Engineer: The target is a bacterial DUF3303 domain-containing protein, possibly just one domain of it, and the binder is a nanobody.

Target sequence: MYFMNICTWSPEDEKEVEKRRANWKWPKGVNVICEFIDLQGCRAINVIEADASGLIASRKSWIDVMLFETFPVHPFGASKDLLKK

Starting nanobody: QVQLVESGGALVQPGGSLRLSCAASGFTPNIHMMRWYRQAPGKEREWVAAIILREDWTTYEDSVKGRFTISRDDARNTVYLQMNSLKPEDTAVYYCAALEIITSPITGRKIMKNHWGQGTQVTVSS

Where is the site?

Analyst: It includes the target's Thr8 to Asp13, Asp38, Gln40 to Arg43, Ile63 to Leu67, and Glu69, mixing acidic and hydrophobic side chains. Numbering runs sequentially along each chain, with no antibody scheme. Every structure and outcome here is computed, and none comes from measurement.

Engineer: In the binder's CDR3 loop, what about Arg109 to Tyr with Lys110 to His?

Analyst: Arg109 makes a salt bridge with target Asp38, hydrogen-bonds to Gln40 and the Gly41 backbone, and lies against the like-charged Arg43. Lys110 rests on target Leu67 and Glu69. The variant scores below the start. The model cannot place it reliably, but losing arginine's polar network is a plausible cause.

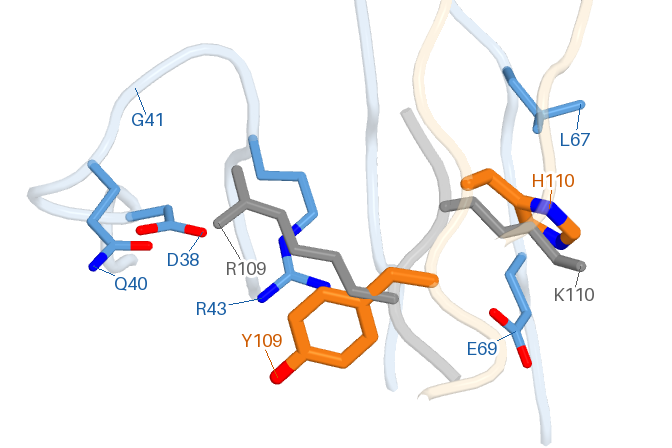
Arg109 to Tyr and Lys110 to His, with old side chains gray, new ones orange, and target residues including Asp38, Arg43 and Glu69 blue. Each close-up shows one of several predicted models, with close polar atoms joined by dashes; the text follows the consensus of the predictions, so the two can differ.

Engineer: And His32 to Asp with Ile101 to Arg?

Analyst: His32, in CDR1, grazes target Met66 and Leu67, while Ile101, in CDR3, sits against that leucine. The pair is predicted to impair binding. No dependable structure emerges, though new charges may suit this hydrophobic patch poorly.

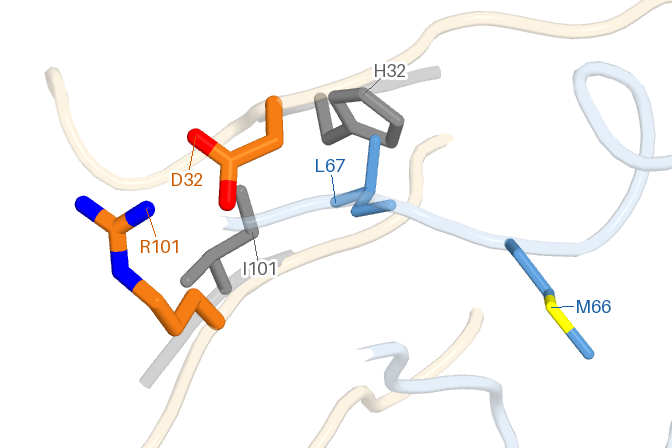
His32 to Asp and Ile101 to Arg beside target Met66 and Leu67.

Engineer: What about Met33 to Ile with Met112 to Leu?

Analyst: Met33, in CDR1, contacts target Asp64, and Met112, in CDR3, nestles among target Thr8, Trp9, Ser10 and Leu67. This variant scores above the start and becomes the best design so far. Both new residues keep those contacts, and Ile33 adds target Val65. Binder His32 gains a hydrogen bond to the target's Met66 backbone, while binder Arg35 loses its bond to the Asp64 backbone. Branched side chains may fit with less loss of flexibility than methionine, but neither swap can be credited alone.

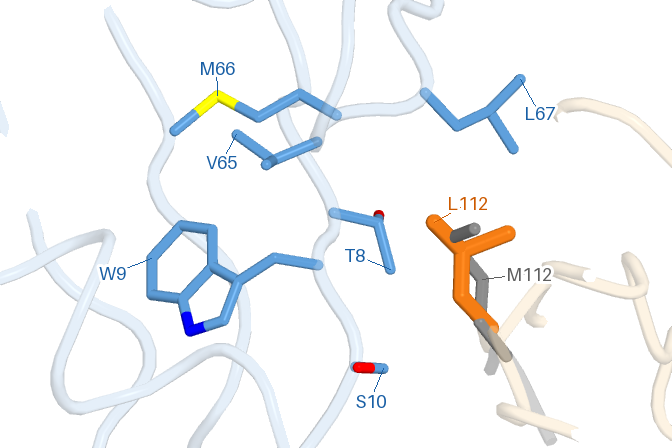
Met112 to Leu among target Thr8, Trp9, Ser10 and Leu67.

Engineer: From there, Ile33 to Pro with Ile101 to Ala?

Analyst: Ile33 touches target Asp64 and Val65, and Ile101 touches target Leu67. This is expected to be a weaker binder than the best design so far. Ala101 still reaches Leu67, but Pro33 loses Val65 and neighboring His32 loses its hydrogen bond. Proline may distort CDR1, outweighing contacts gained by the nanobody's framework.

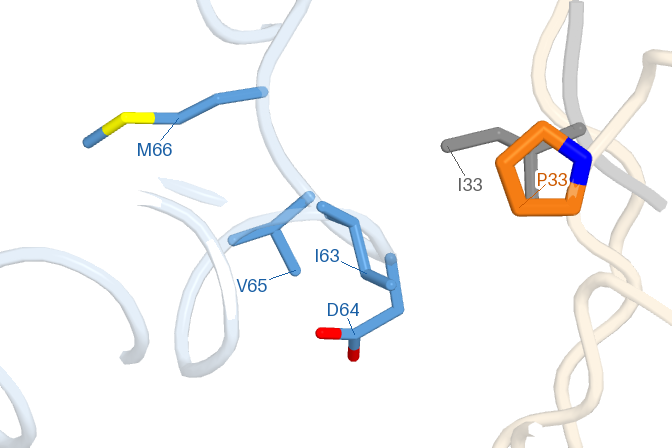
Ile33 to Pro near target Asp64 and Val65.

Engineer: How about Trp57 to Ile with Ile111 to Tyr?

Analyst: Trp57, in CDR2, leans on target Ile63, and Ile111, in CDR3, brushes target Thr8. The swaps are predicted to improve binding, and both carry forward. Each new residue only skims the same partner, but binder Arg35 regains its bond to the target's Asp64 backbone, and binder Ala50 now meets Asp64. The benefit may be indirect, through better seating against that loop.

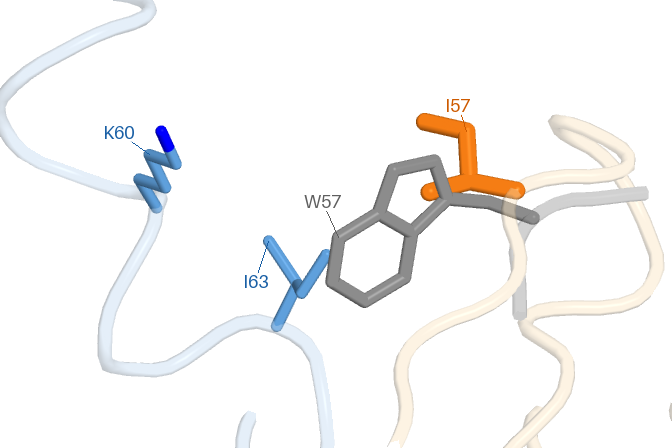
Trp57 to Ile near target Lys60 and Ile63.

Engineer: What happens with Ile52 to Lys and Leu112 to Tyr?

Analyst: Ile52, in CDR2, rests on target Ile63, and Leu112 sits among target Thr8, Trp9, Ser10 and Leu67. The variant is far less likely to bind, by the model. Its placement is uncertain, so charge beside Ile63 and crowding around Tyr112 are only possible explanations.

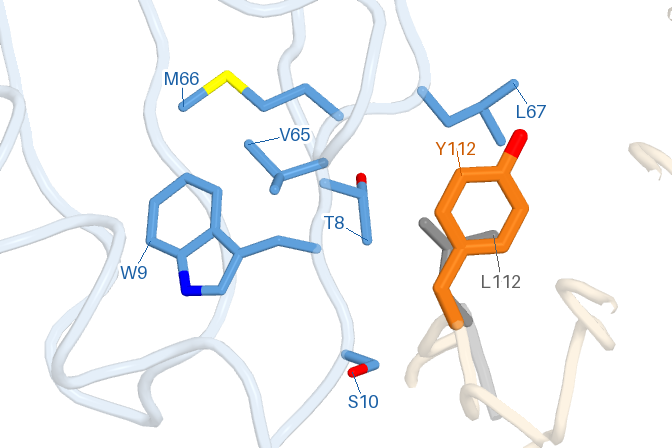
Leu112 to Tyr among target Thr8, Trp9, Ser10 and Leu67.

Engineer: And Arg109 to Thr with Leu112 to Tyr?

Analyst: Arg109 holds target Asp38 and the Gly41 backbone, and Leu112 occupies its niche by target Trp9 and Leu67. This scores far below the best design so far, with no trustworthy pose. Threonine cannot form the salt bridge, and tyrosine may be too bulky.

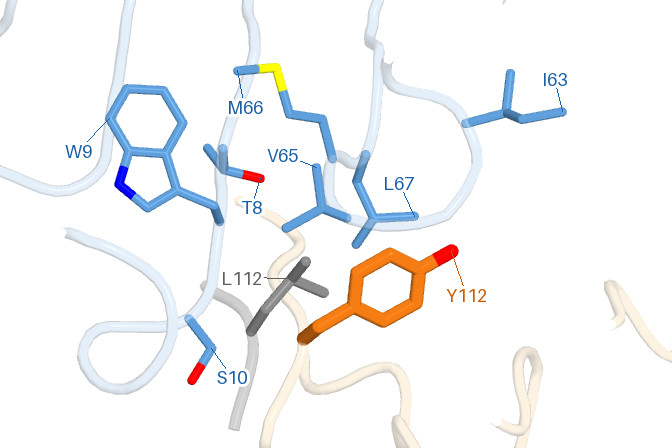
Leu112 to Tyr with target Trp9, Ile63, Val65 and Leu67.

Engineer: What about Lys110 to Tyr with Asn114 to His?

Analyst: Lys110 lies along target Leu67 and Glu69, and Asn114, also in CDR3, hydrogen-bonds to target Glu12. Predicted binding is about unchanged, and neither swap is kept. Tyr110 has the same partners, while His114 still touches Glu12 and bonds to target Ser10 instead. The replacements seem to do comparable jobs.

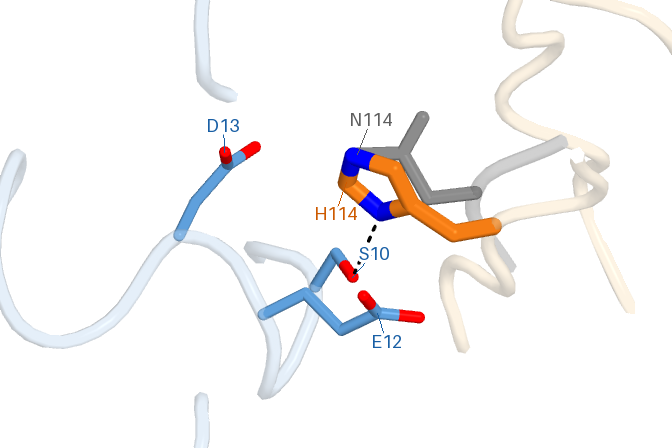
Asn114 to His beside target Ser10, Glu12 and Asp13.

Engineer: Arg35 to Glu with Tyr111 to Phe?

Analyst: Arg35, in CDR1, forms a salt bridge with target Asp13 and bonds to the Asp64 backbone, while Tyr111 grazes target Thr8. A weaker binder is expected. Phe111 keeps that light touch, but Glu35 loses the bridge and the bond, merely brushing Asp64. An acid facing acids is the likely problem, despite new salt bridges elsewhere.

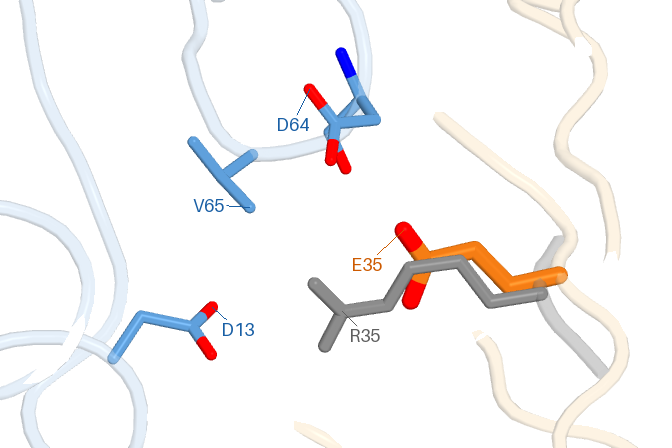
Arg35 to Glu near target Asp13, Asp64 and Val65.

Engineer: How do Ile101 to Leu and Asn114 to Leu fare?

Analyst: Ile101 contacts target Leu67, and Asn114 bonds to target Glu12. Together the swaps are predicted to impair binding. Leu101 hardly reaches Leu67, Leu114 touches Glu12 without a hydrogen bond, and binder Trp116 also loses its bond to Glu12. Looser packing and lost polar partners could both contribute.

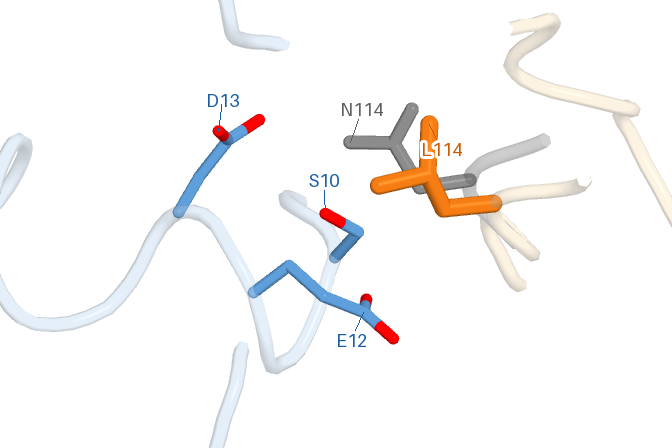
Asn114 to Leu beside target Ser10, Glu12 and Asp13.

Engineer: And Ile101 to Tyr with Leu112 to Tyr?

Analyst: Both old residues press against target Leu67, with Leu112 also reaching target Thr8 through Ser10. This is expected to be a much weaker binder. The model settles on no clear arrangement, perhaps because the rings overcrowd the space around Leu67.

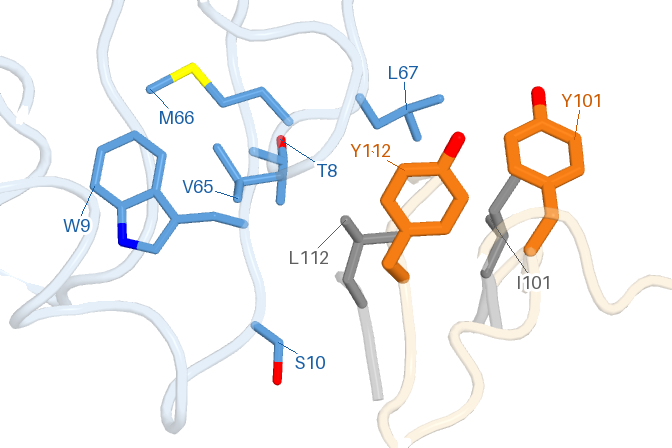
Ile101 to Tyr and Leu112 to Tyr near target Trp9 and Leu67.

Engineer: At the same positions, Ile101 to Asn and Leu112 to Phe?

Analyst: These replace the same hydrophobic contacts around target Leu67. The variant scores far below the best design so far and cannot be positioned with confidence. Phenylalanine lacks tyrosine's hydroxyl, so ring bulk may be the trouble, though polar Asn101 could also be responsible.

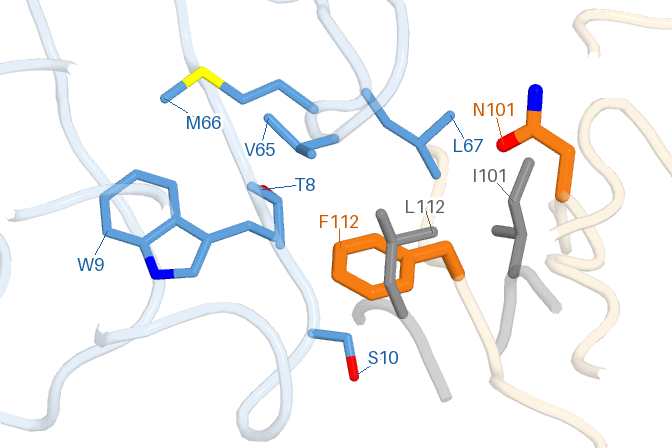
Ile101 to Asn and Leu112 to Phe near target Trp9 and Leu67.

Engineer: What about Arg35 to Lys with Ile52 to Leu?

Analyst: Arg35 engages target Asp13 and the Asp64 backbone, and Ile52 meets target Ile63. The variant scores about level with the best design so far, which stays. Lys35 keeps the backbone bond without the salt bridge, and Leu52 still meets Ile63. Preserving positive charge and hydrophobic contact may be enough here.

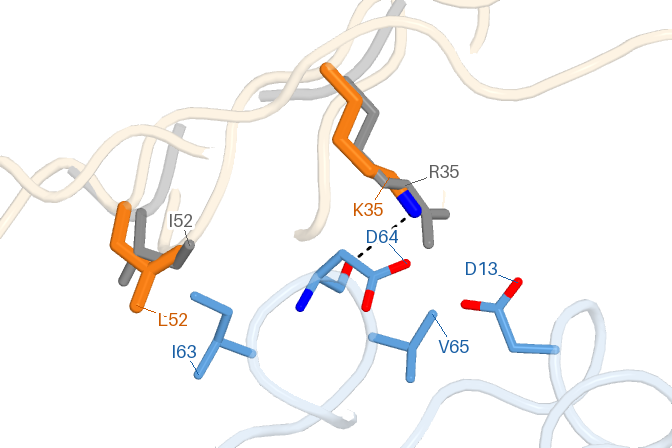
Arg35 to Lys and Ile52 to Leu near target Asp13, Ile63 and Asp64.

Engineer: Ala50 to Arg with Arg109 to Trp?

Analyst: Ala50, in CDR2, sits against target Asp64, and Arg109 pairs with target Asp38. By the model, this variant is far less likely to bind, and its contacts are unresolved. Arginine may not fit in alanine's space, and tryptophan cannot supply the lost charge at 109.

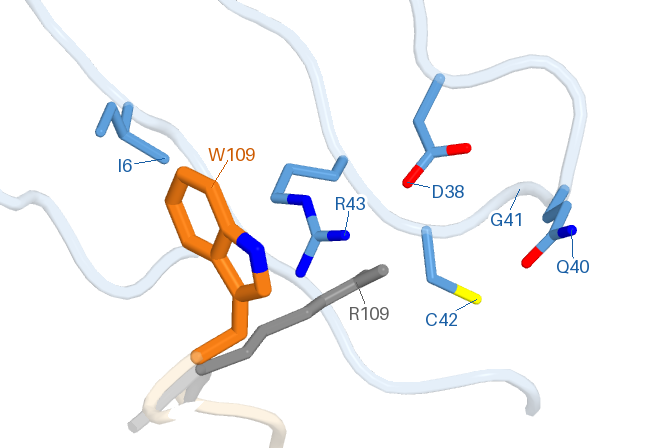
Arg109 to Trp among target Asp38, Gln40, Gly41 and Arg43.

Engineer: How about Leu112 to Asn with Asn114 to Tyr?

Analyst: Leu112 spans target Thr8 through Ser10 and Leu67, and Asn114 bonds to target Glu12. The pair is predicted to impair binding severely. Asn112 retains only Leu67, and binder His32 and Arg109 lose their bonds to the target backbone. Tyr114 touches target Ser10, Glu12 and Asp13 and bonds to Asp13, apparently too little to offset those losses.

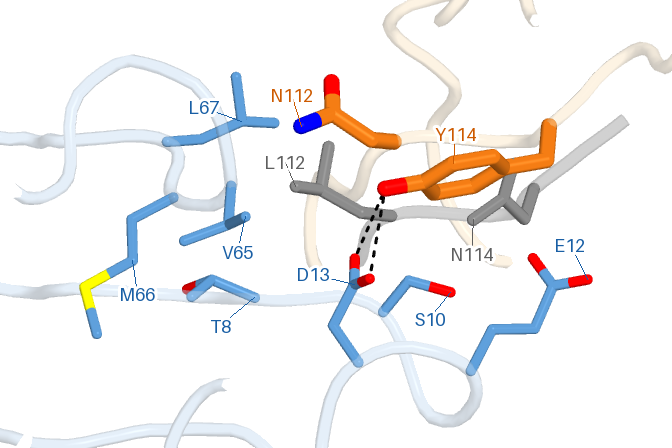
Leu112 to Asn and Asn114 to Tyr near target Ser10, Glu12, Asp13 and Leu67.

Engineer: And Arg109 to Lys with Leu112 to Ile?

Analyst: Arg109 links target Asp38 and Gly41, and Leu112 lies by target Trp9 and Leu67. A much weaker binder is expected, with no reliable structure to inspect. Charge and hydrophobicity are preserved, so exact shape or hydrogen-bond geometry probably matters at one or both positions.

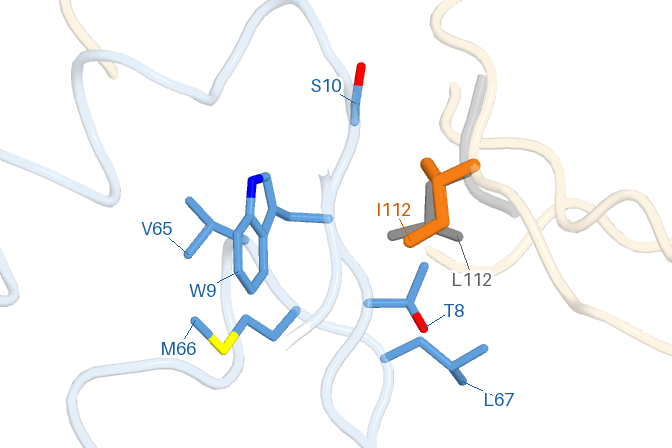
Leu112 to Ile among target Thr8, Trp9, Ser10 and Leu67.

Engineer: What about Ile52 to Leu with Leu99 to Phe?

Analyst: Ile52 contacts target Ile63, while Leu99, in CDR3, skims target Ser10, Asp13, Asp64 and Val65. This scores far below the best design so far. Leu52 keeps Ile63 and Phe99 presses on Val65, but binder His32 loses its hydrogen bond. Since Leu52 is tolerated alongside Lys35, the ring is the likelier cause, perhaps wedging the surfaces apart.

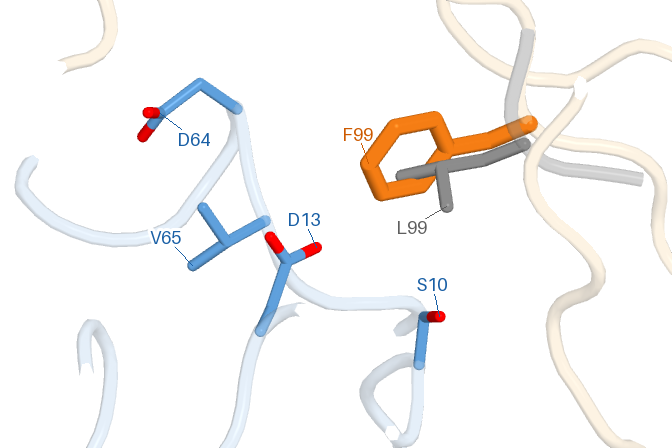
Leu99 to Phe among target Ser10, Asp13, Asp64 and Val65.

Engineer: His32 to Val with Lys110 to Val?

Analyst: His32 bonds to the target's Met66 backbone and touches Leu67, while Lys110 lies on target Leu67 and Glu69. The swaps are predicted to impair binding greatly. Val32 makes no lasting contact, and Val110 only brushes target Thr8 and Leu67. Valine seems too short, and its side chain cannot hydrogen-bond.

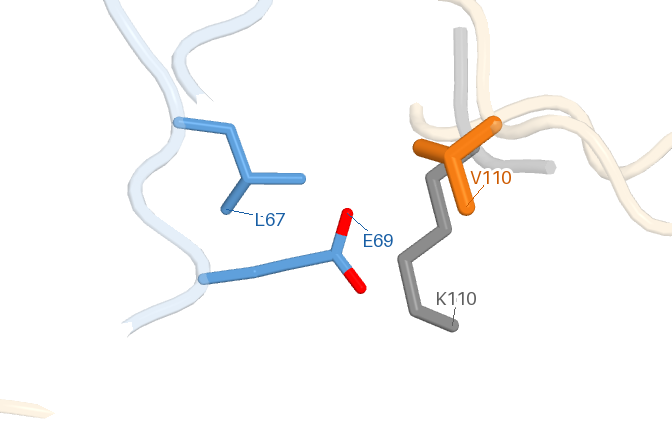
Lys110 to Val beside target Leu67 and Glu69.

Engineer: And Ile52 to Val with Glu55 to Val?

Analyst: Ile52 rests on target Ile63, and Glu55, also in CDR2, has no stable partner. The variant is more likely to bind, by the model, and both swaps are kept. Val52 touches target Ile63 and Asp64, binder Ile57 settles onto Ile63, and binder Thr59 hydrogen-bonds to Asp64, although some contacts elsewhere lapse. A smaller residue may let CDR2 sit closer. Val55 stays clear of the target, so contacts do not explain any part it plays.

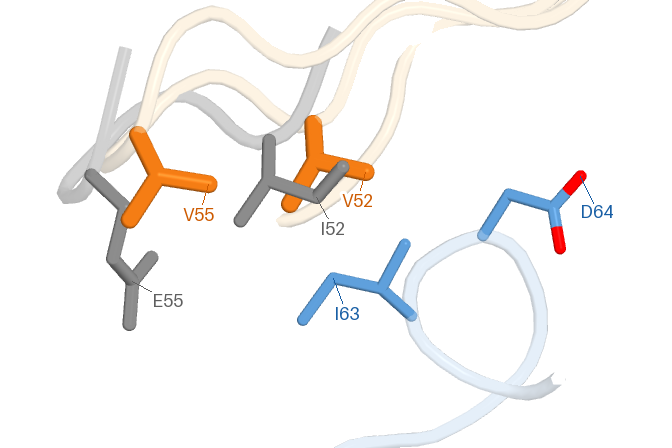
Ile52 to Val and Glu55 to Val with target Ile63 and Asp64.

Engineer: Which design is best overall?

Analyst: That one, carrying Ile33, Val52, Val55, Ile57, Tyr111 and Leu112. It scores far above the start, with moderate confidence in its predicted interface.

Its sequence: QVQLVESGGALVQPGGSLRLSCAASGFTPNIHIMRWYRQAPGKEREWVAAIVLRVDITTYEDSVKGRFTISRDDARNTVYLQMNSLKPEDTAVYYCAALEIITSPITGRKYLKNHWGQGTQVTVSS

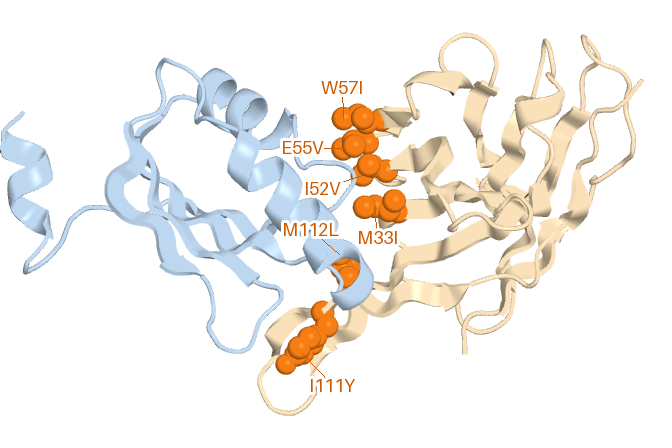
The whole final complex, with the target pale blue, the binder pale orange, and side chains that differ from the start as orange spheres.

Engineer: So what does this target want from a binder?

Analyst: The predictions favor compact hydrophobic side chains: binder Ile33, Val52 and Ile57 against target Ile63 to Val65, and binder Ile101 and Leu112 around target Leu67. They also favor polar anchors, with Arg109 facing target Asp38 and Gly41, His32 bonding to the target's Met66 backbone, Thr59 bonding to target Asp64, and a positive residue at binder position 35. Binder position 110 seems to need reach, and 114 a modestly sized hydrogen-bonding group.

Because the swaps come in pairs, these individual preferences are inferences. The predictions argue against replacing the binder's Arg109 or Leu112, putting aromatic rings at 99 or 112, placing an acid at 35, or adding charges against the target's hydrophobic patches.